The target is a nuclear transport factor 2 family protein from Flavobacterium: MRKLFLVGLIFTCQMITAQQAEVQKVIEDFFVAFHAKDTIKMKDFCDDKMILKIIEENKNQVFTESFSDLLRSIGTTPEDIKFQENILSYDIKIDGKLASVWAPYEFYVNGKLSHKGVDVFQLFYDEKQWKIISLIYNIR

The starting binder is a nanobody: QVQLVESGGGLVRTGGSLRLSCAASGSTFRFNKFKWYRQAPGLQREWIATIYGNGSTDYASSVEGRFTGSRENEETVYLYLNNLEPEDTAVYYCEVELFLGGSDYWGQGTQVTVSS

Here is the predicted structure of the unmutated complex.
């Protein structure tokens, strides 16, 4: 009984780790597309009605952005501008078809640090892939 | 802090032209998205144009073909108003949205008056 219970726990841990790796890969691939300014590819990782909200530490309000406006802004960035969002860590929680990710970040423009914060992702498993349905981030 | 100053408004006859300008200062990012709005007396503020970081533009259908937006540099944009009509009479506002930021900032507005 103890050996069967231990084998069941190991198998469960391997499945949880595999699911977390899948969620992390979606976010990593989203950022590869973001850094390439590939808005078509960015859409592939996201729900069309993705929630996007921004919290600035020096403002007393929550800003809402449409996903289409975000994509347009990224796609119209001048070509000589290279931006890079570095994710410092991933804290991933999964319950069934829901994933939540707490991801501290640093944002760079042409190699110079611009700002920091936390990306909070929510994802949905649609029986084929994990899709980003929400991104809320603060700017510090 | 970001500050915006619109200028170039005035009185013009029907069919006339004006150039509005919007200068931003205090921005921490050079690729900000600029928007033009207008507000006629008794009406809601109306979006009319967006000028993106790379200089590309979008227009409301009410002004497309008559108004042209352009970016002078990272901090200054223009709106060329052509073939003006009395219904174009409004206070024109510039808004800047910081790249990937949440905040937007507004200028004080510049009056455009189109006489018959």
């Amino acid at each position: 009984m103890r050996k069967l219970f231990l084998v069941g726990l190991i198998f469960t841990c391997q499945m949880i780790t595999a699911q977390q790796a899948e969620v992390q890969k979606v976010i990593e691939d989203f950022f590869v597309a973001f850094h390439a300014k590939d808005t078509i590819k960015m859409k592939d990782f996201c729900d069309d009605k993705m929630i996007l909200k921004i919290i600035e530490e020096n403002k007393n309000q929550v800003f809402t952005e449409s996903f289409s406006d975000l994509l347009r802004s990224i796609g119209t960035t001048p070509e000589d501008i290279k931006f890079q969002e570095n994710i410092l860590s991933y804290d991933i929680k999964i319950d069934g078809k829901l994933a939540s990710v707490w991801a501290p970040y640093e944002f760079y423009v042409n190699g110079k640090l611009s700002h920091k914060g936390v990306d909070v992702f929510q994802l949905f498993y649609d029986e084929k892939q994990w899709k980003i349905i929400s991104l809320i981030y603060n700017i510090r | 802090q970001v500050q915006l100053v619109e200028s170039g408004g005035g009185l013009v006859r029907t069919g006339g032209s004006l150039r509005l300008s919007c200068a931003a200062s205090g921005s921490t990012f050079r690729f900000n998205k600029f928007k033009w709005y207008r507000q006629a007396p008794g009406l809601q503020r109306e979006w009319i144009a967006t000028i993106y970081g790379n200089g590309s533009t979008d227009y409301a259908s009410s002004v497309e073909g008559r108004f042209t937006g352009s970016r002078e540099n990272e901090e200054t944009v223009y709106l060329y108003l052509n073939n003006l009509e009395p219904e174009d009479t409004a206070v024109y506002y510039c808004e800047v949205e910081l790249f990937l930021g949440g905040s937007d900032y507004w200028g004080q507005g510049t009056q455009v008056t189109v006489s018959s």

Residues are numbered sequentially along each chain, not by an antibody scheme. Every structure, and every gain, loss or tie in affinity, is a computational estimate rather than a measurement.

The site combines helices, strands and loops. The binder's CDR1 and CDR2 meet the target's helical Arg72, Ser73 and Thr76, and CDR1 also reaches the adjoining loop. CDR3 lies against the target's Phe34, Phe83 and Phe107 and hydrogen bonds to its Glu56 and Tyr137. Each trial mutates the incumbent, the best design so far.

## Trial 1: N54D

N54D leaves predicted affinity about the same. In CDR2, both Asn54 and Asp54 pack against the target's Thr76 and form a backbone-to-backbone hydrogen bond with it. That bond needs no side-chain amide, which may explain why a similarly shaped acid is tolerated. The starting design remains the incumbent.

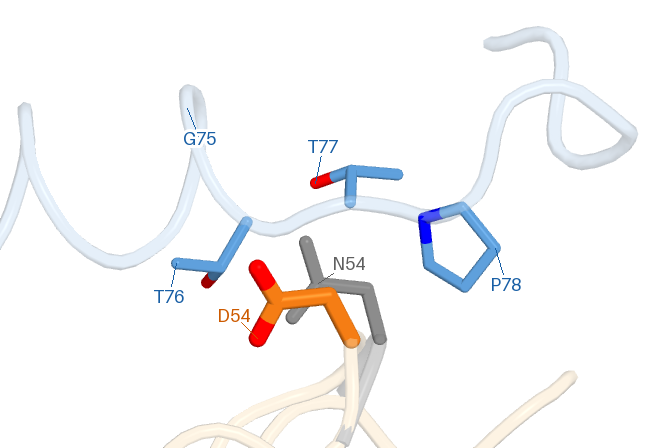
N54D beside the target's Gly75 to Pro78, with the old side chain in gray, the new one in orange and target residues in blue. In every panel, a dashed line is a polar contact in that particular model; the text goes by what most predictions agree on, which may be fewer bonds.

## Trial 2: N32D

With N32D, predicted affinity is higher. Asn32 in CDR1 has no steady partner, whereas Asp32 hydrogen bonds to the target's Ser73. A carboxylate is a good acceptor for a hydroxyl, and this bond plausibly outweighs the loss of the salt bridge from the binder's Arg30 to the target's Asp80. The mutant becomes the incumbent.

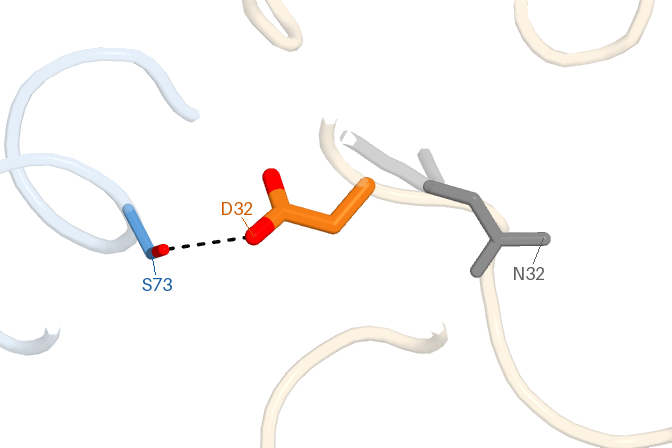
N32D and the target's Ser73.

## Trial 3: E97K

The calculation favors E97K. Glu97 in CDR3 makes no lasting contact, and Lys97 only grazes the target's Glu65. Replacing a negative charge near that acid with a positive one may help even without a salt bridge. Elsewhere, the binder's Ser103 gains packing on the target's Phe63, while its Lys33 loses a hydrogen bond to Ser73. Lys97 is carried forward alongside Asp32.

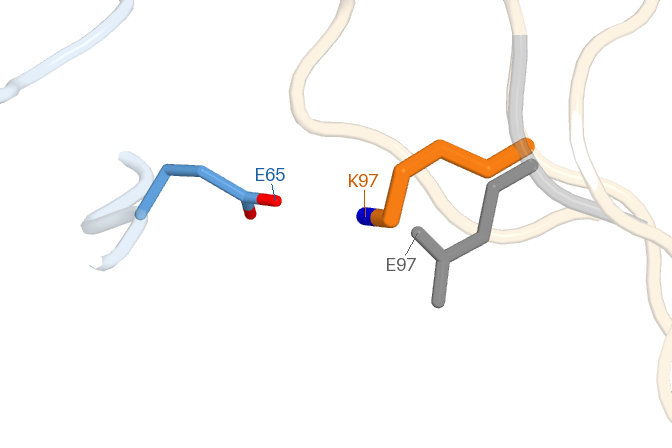
E97K and the target's Glu65.

## Trial 4: L100F

The L100F mutant is predicted to bind much more weakly. Leu100 in CDR3 packs on the target's Phe34 and Phe107, with a backbone hydrogen bond to Tyr137. Phe100 keeps these contacts and adds Leu70, but the neighboring binder residue Phe99 loses the target's Ile74, Phe83 and Phe107. In this version of the loop, the larger ring may fit only by displacing its neighbor. The incumbent stays.

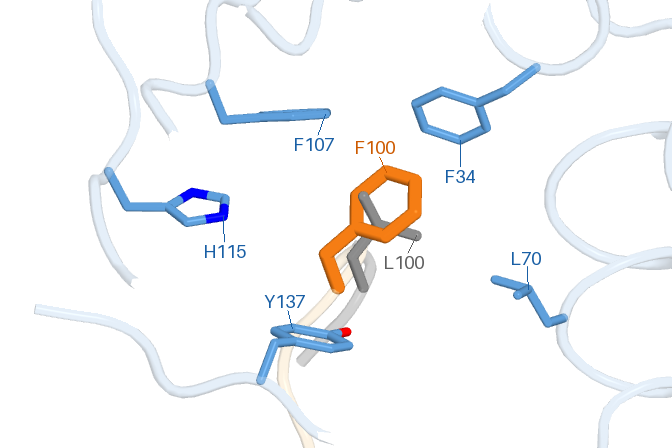
L100F among the target's Phe34, Leu70, Phe107, His115 and Tyr137.

## Trial 5: N54Y/Y105S

N54Y/Y105S is strongly disfavored by the calculation. Tyr54 spreads over the target's Thr76, Thr77 and Pro78 but lacks the backbone hydrogen bond that Asn54 makes to Thr76. In CDR3, Ser105 gives up the light contact of Tyr105 with the target's Glu56 and Lys59. Either loss could matter, and neither mutation is kept.

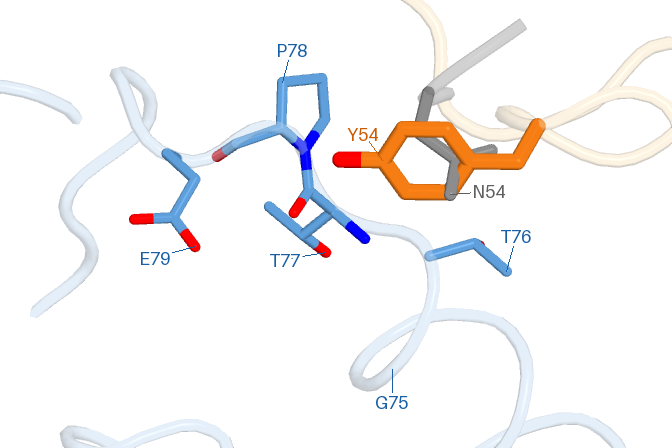
N54Y against the target's Gly75 to Glu79.

## Trial 6: R30V

R30V makes no appreciable difference to predicted affinity. In the incumbent, Arg30 of CDR1 packs on the target's Thr77, and Val30 packs on Val109 instead. With the Asp80 salt bridge already gone, this seems an even exchange of nonpolar contact. Arg30 stays.

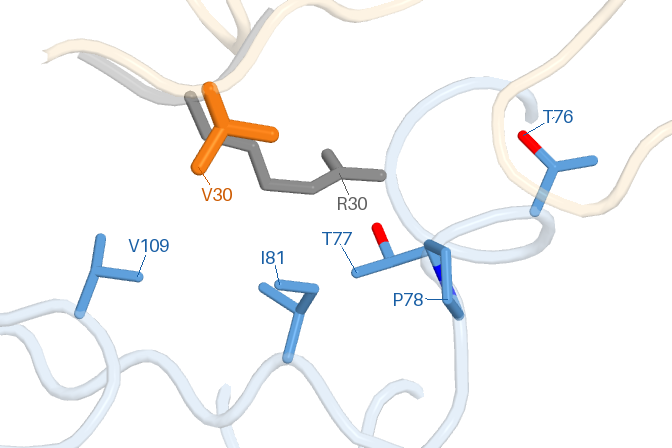
R30V near the target's Thr77, Ile81 and Val109.

## Trial 7: F99H/S103R

Predicted affinity is far lower for F99H/S103R. Phe99 lies against the target's Ser73, Ile74, Phe83 and Phe107. The more polar His99 keeps only Phe107 of these, moving toward Val109 and hydrogen bonding to Ser114. Arg103 replaces the backbone and side-chain hydrogen bonds from Ser103 to the target's Glu56 with a salt bridge, and also bonds to Asn58.

The pose shifts, and the binder's Asp32 loses its bond to Ser73. The new polar contacts apparently cannot compensate, and the pair is discarded.

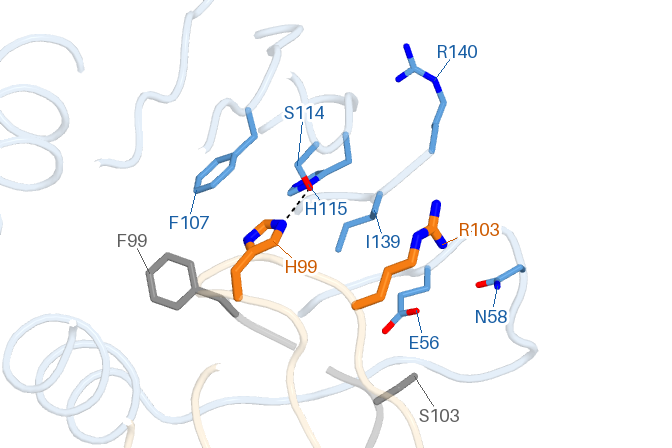
F99H/S103R with the target's Glu56, Asn58, Phe107, Ser114 and Ile139.

## Trial 8: S103R

S103R alone is also predicted to bind far more weakly. Arg103 keeps the backbone hydrogen bond to the target's Glu56 and forms a salt bridge with it, but the serine's hydroxyl bond and its packing on Phe63 are gone. The long, charged side chain also lies against the target's like-charged Lys59. A salt bridge seems a poor substitute for a short hydroxyl here, and Ser103 is retained.

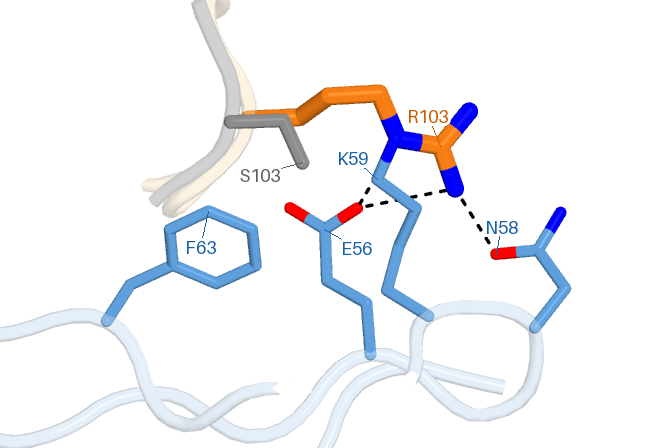
S103R with the target's Glu56, Asn58, Lys59 and Phe63.

## Trial 9: N54Y/K97D

The calculation heavily disfavors N54Y/K97D. Tyr54 again packs on the target's Thr76 without the backbone hydrogen bond. Asp97 loses the lysine's light contact with the target's Glu65 and restores a negative charge, while the binder's Ser103 loses its bonds to Glu56. The penalty cannot be assigned to either mutation, and the incumbent stands.

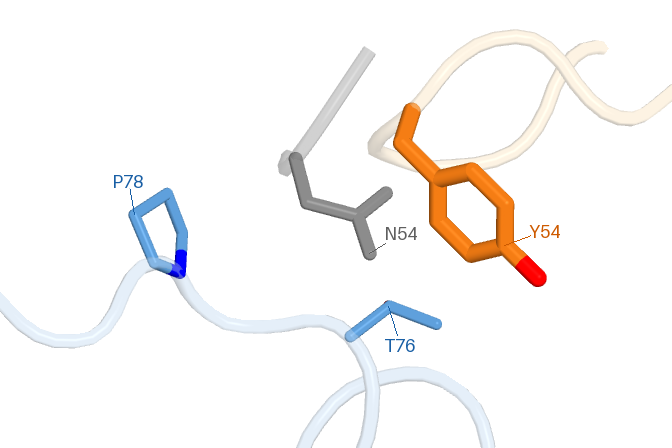
N54Y beside the target's Thr76 and Pro78.

## Trial 10: F99L/S103T

For F99L/S103T, predicted affinity is essentially unchanged. Leu99 merely brushes the target's Thr77, Phe83 and His115, in place of the firm packing of Phe99. Thr103 preserves the serine's hydrogen bonds to Glu56 and its contact with Phe63, and adds packing on Lys59. Keeping the hydroxyl may matter more than keeping the ring, although the mutations could offset each other. Neither is adopted.

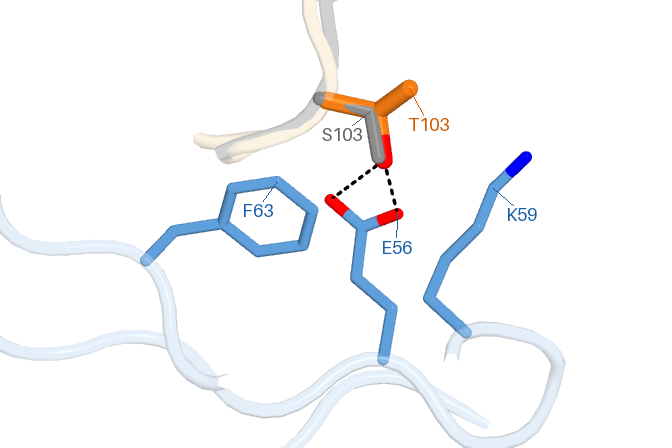
S103T with the target's Glu56, Lys59 and Phe63.

## Trial 11: Y52G/G101Y

Y52G/G101Y gives lower predicted affinity. Tyr52 in CDR2 packs on the target's Arg72 and Thr76, whereas Gly52 has only a faint contact with Asp69. In CDR3, Gly101 skims the target's Ile54, Glu56 and Ile139, while Tyr101 packs on Phe107 and His115 and hydrogen bonds to Tyr137. The binder adopts a different pose, so these contacts say little about either mutation alone. The incumbent is unchanged.

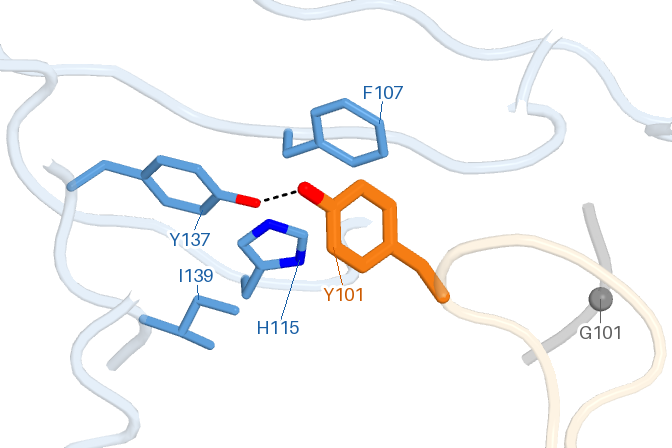
G101Y with the target's Phe107, His115, Tyr137 and Ile139, the old binder laid onto the new pose.

## Trial 12: S103L

Predicted affinity drops sharply with S103L. Leu103 packs on the target's Glu56 and Phe63 but makes neither the backbone nor the side-chain hydrogen bond of Ser103. Placing a hydrocarbon against a carboxylate while removing its bonding partner is probably costly. Serine stays.

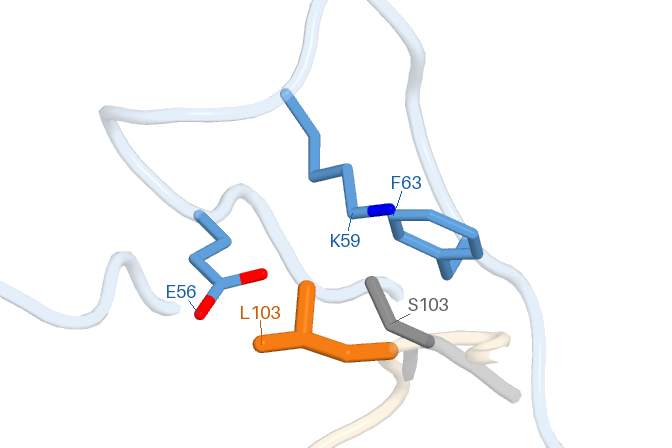
S103L with the target's Glu56, Lys59 and Phe63.

## Trial 13: L100Q

L100Q is strongly disfavored by the calculation. Gln100 still touches the target's Phe107 but loses the leucine's packing on Phe34 and its backbone hydrogen bond to Tyr137. A polar amide likely suits this aromatic pocket poorly, and the mutation is dropped.

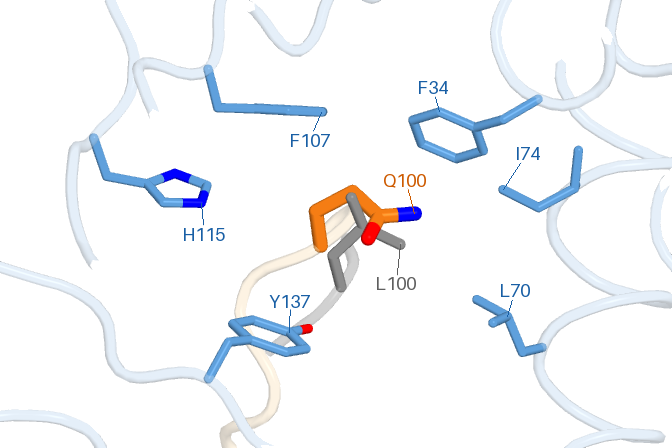
L100Q among the target's Phe34, Leu70, Ile74, Phe107 and Tyr137.

## Trial 14: L100F/G101F

The L100F/G101F mutant is predicted to bind more tightly. Phe100 keeps the leucine's contacts with the target's Phe34, Phe107 and Tyr137 and extends to Leu70, Ile74 and Phe83. Phe101 packs on the target's Glu56 and Ile139, which the glycine only skimmed.

Since L100F alone is strongly disfavored, the second ring changes the outcome, perhaps by seating the loop so that Phe100 fills the pocket more fully. G101F is not tested alone, so its independent value is unknown. The double mutant becomes the incumbent.

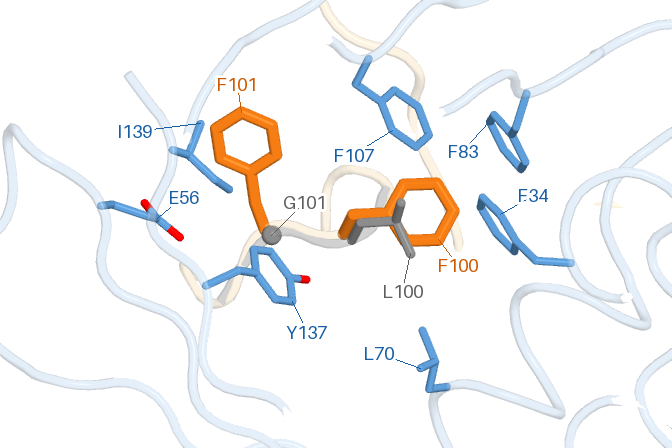
L100F/G101F with the target's Phe34, Glu56, Leu70, Phe83, Phe107, Tyr137 and Ile139.

## Trial 15: S103R

In the new incumbent, S103R gives much lower predicted affinity. Arg103 loses the serine's hydrogen bonds to the target's Glu56 and only brushes Glu56, Asn58, Ile139 and Arg140. The position still appears to need a small hydroxyl, and Ser103 is kept.

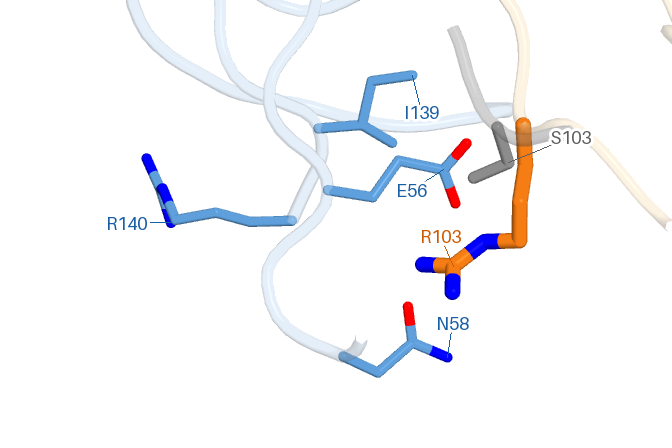
S103R with the target's Glu56, Asn58, Ile139 and Arg140, the old binder laid onto the new pose.

## What the target wants

The best design overall carries N32D/E97K/L100F/G101F: QVQLVESGGGLVRTGGSLRLSCAASGSTFRFDKFKWYRQAPGLQREWIATIYGNGSTDYASSVEGRFTGSRENEETVYLYLNNLEPEDTAVYYCEVKLFFFGSDYWGQGTQVTVSS

Its interface is modelled with confidence, and its predicted affinity is far higher than that of the starting nanobody.

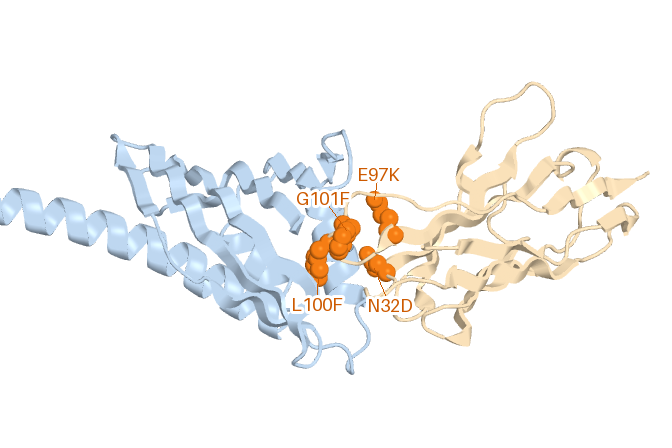
The final complex, with the target in pale blue, the binder in pale orange and the side chains that differ from the start as orange spheres.

The predictions favor a hydrophobic CDR3 tip held by hydrogen bonds. Binder position 100 needs a nonpolar side chain for the pocket formed by the target's Phe34, Leu70, Ile74, Phe83 and Phe107, with its backbone bonded to Tyr137. Phenylalanine does best there when paired with Phe101. Position 103 calls for a small hydroxyl facing the target's Glu56: serine, or possibly threonine.

Around this core, the calculation prefers Asp32 for the target's Ser73 and Lys97 over glutamate. The best design also retains the packing of Tyr52 and the salt bridge of Asp58 at the target's Arg72. Asparagine or aspartate at position 54 preserves the backbone bond to Thr76, and position 30 accepts arginine or valine.

The predictions argue against arginine or leucine at 103, glutamine at 100, and Phe100 beside Gly101. Tyr54 is also suspect, although it is only tested with other mutations. Added packing or a new salt bridge is generally not favored when it costs the hydrogen bonds to the target's Glu56 or Thr76.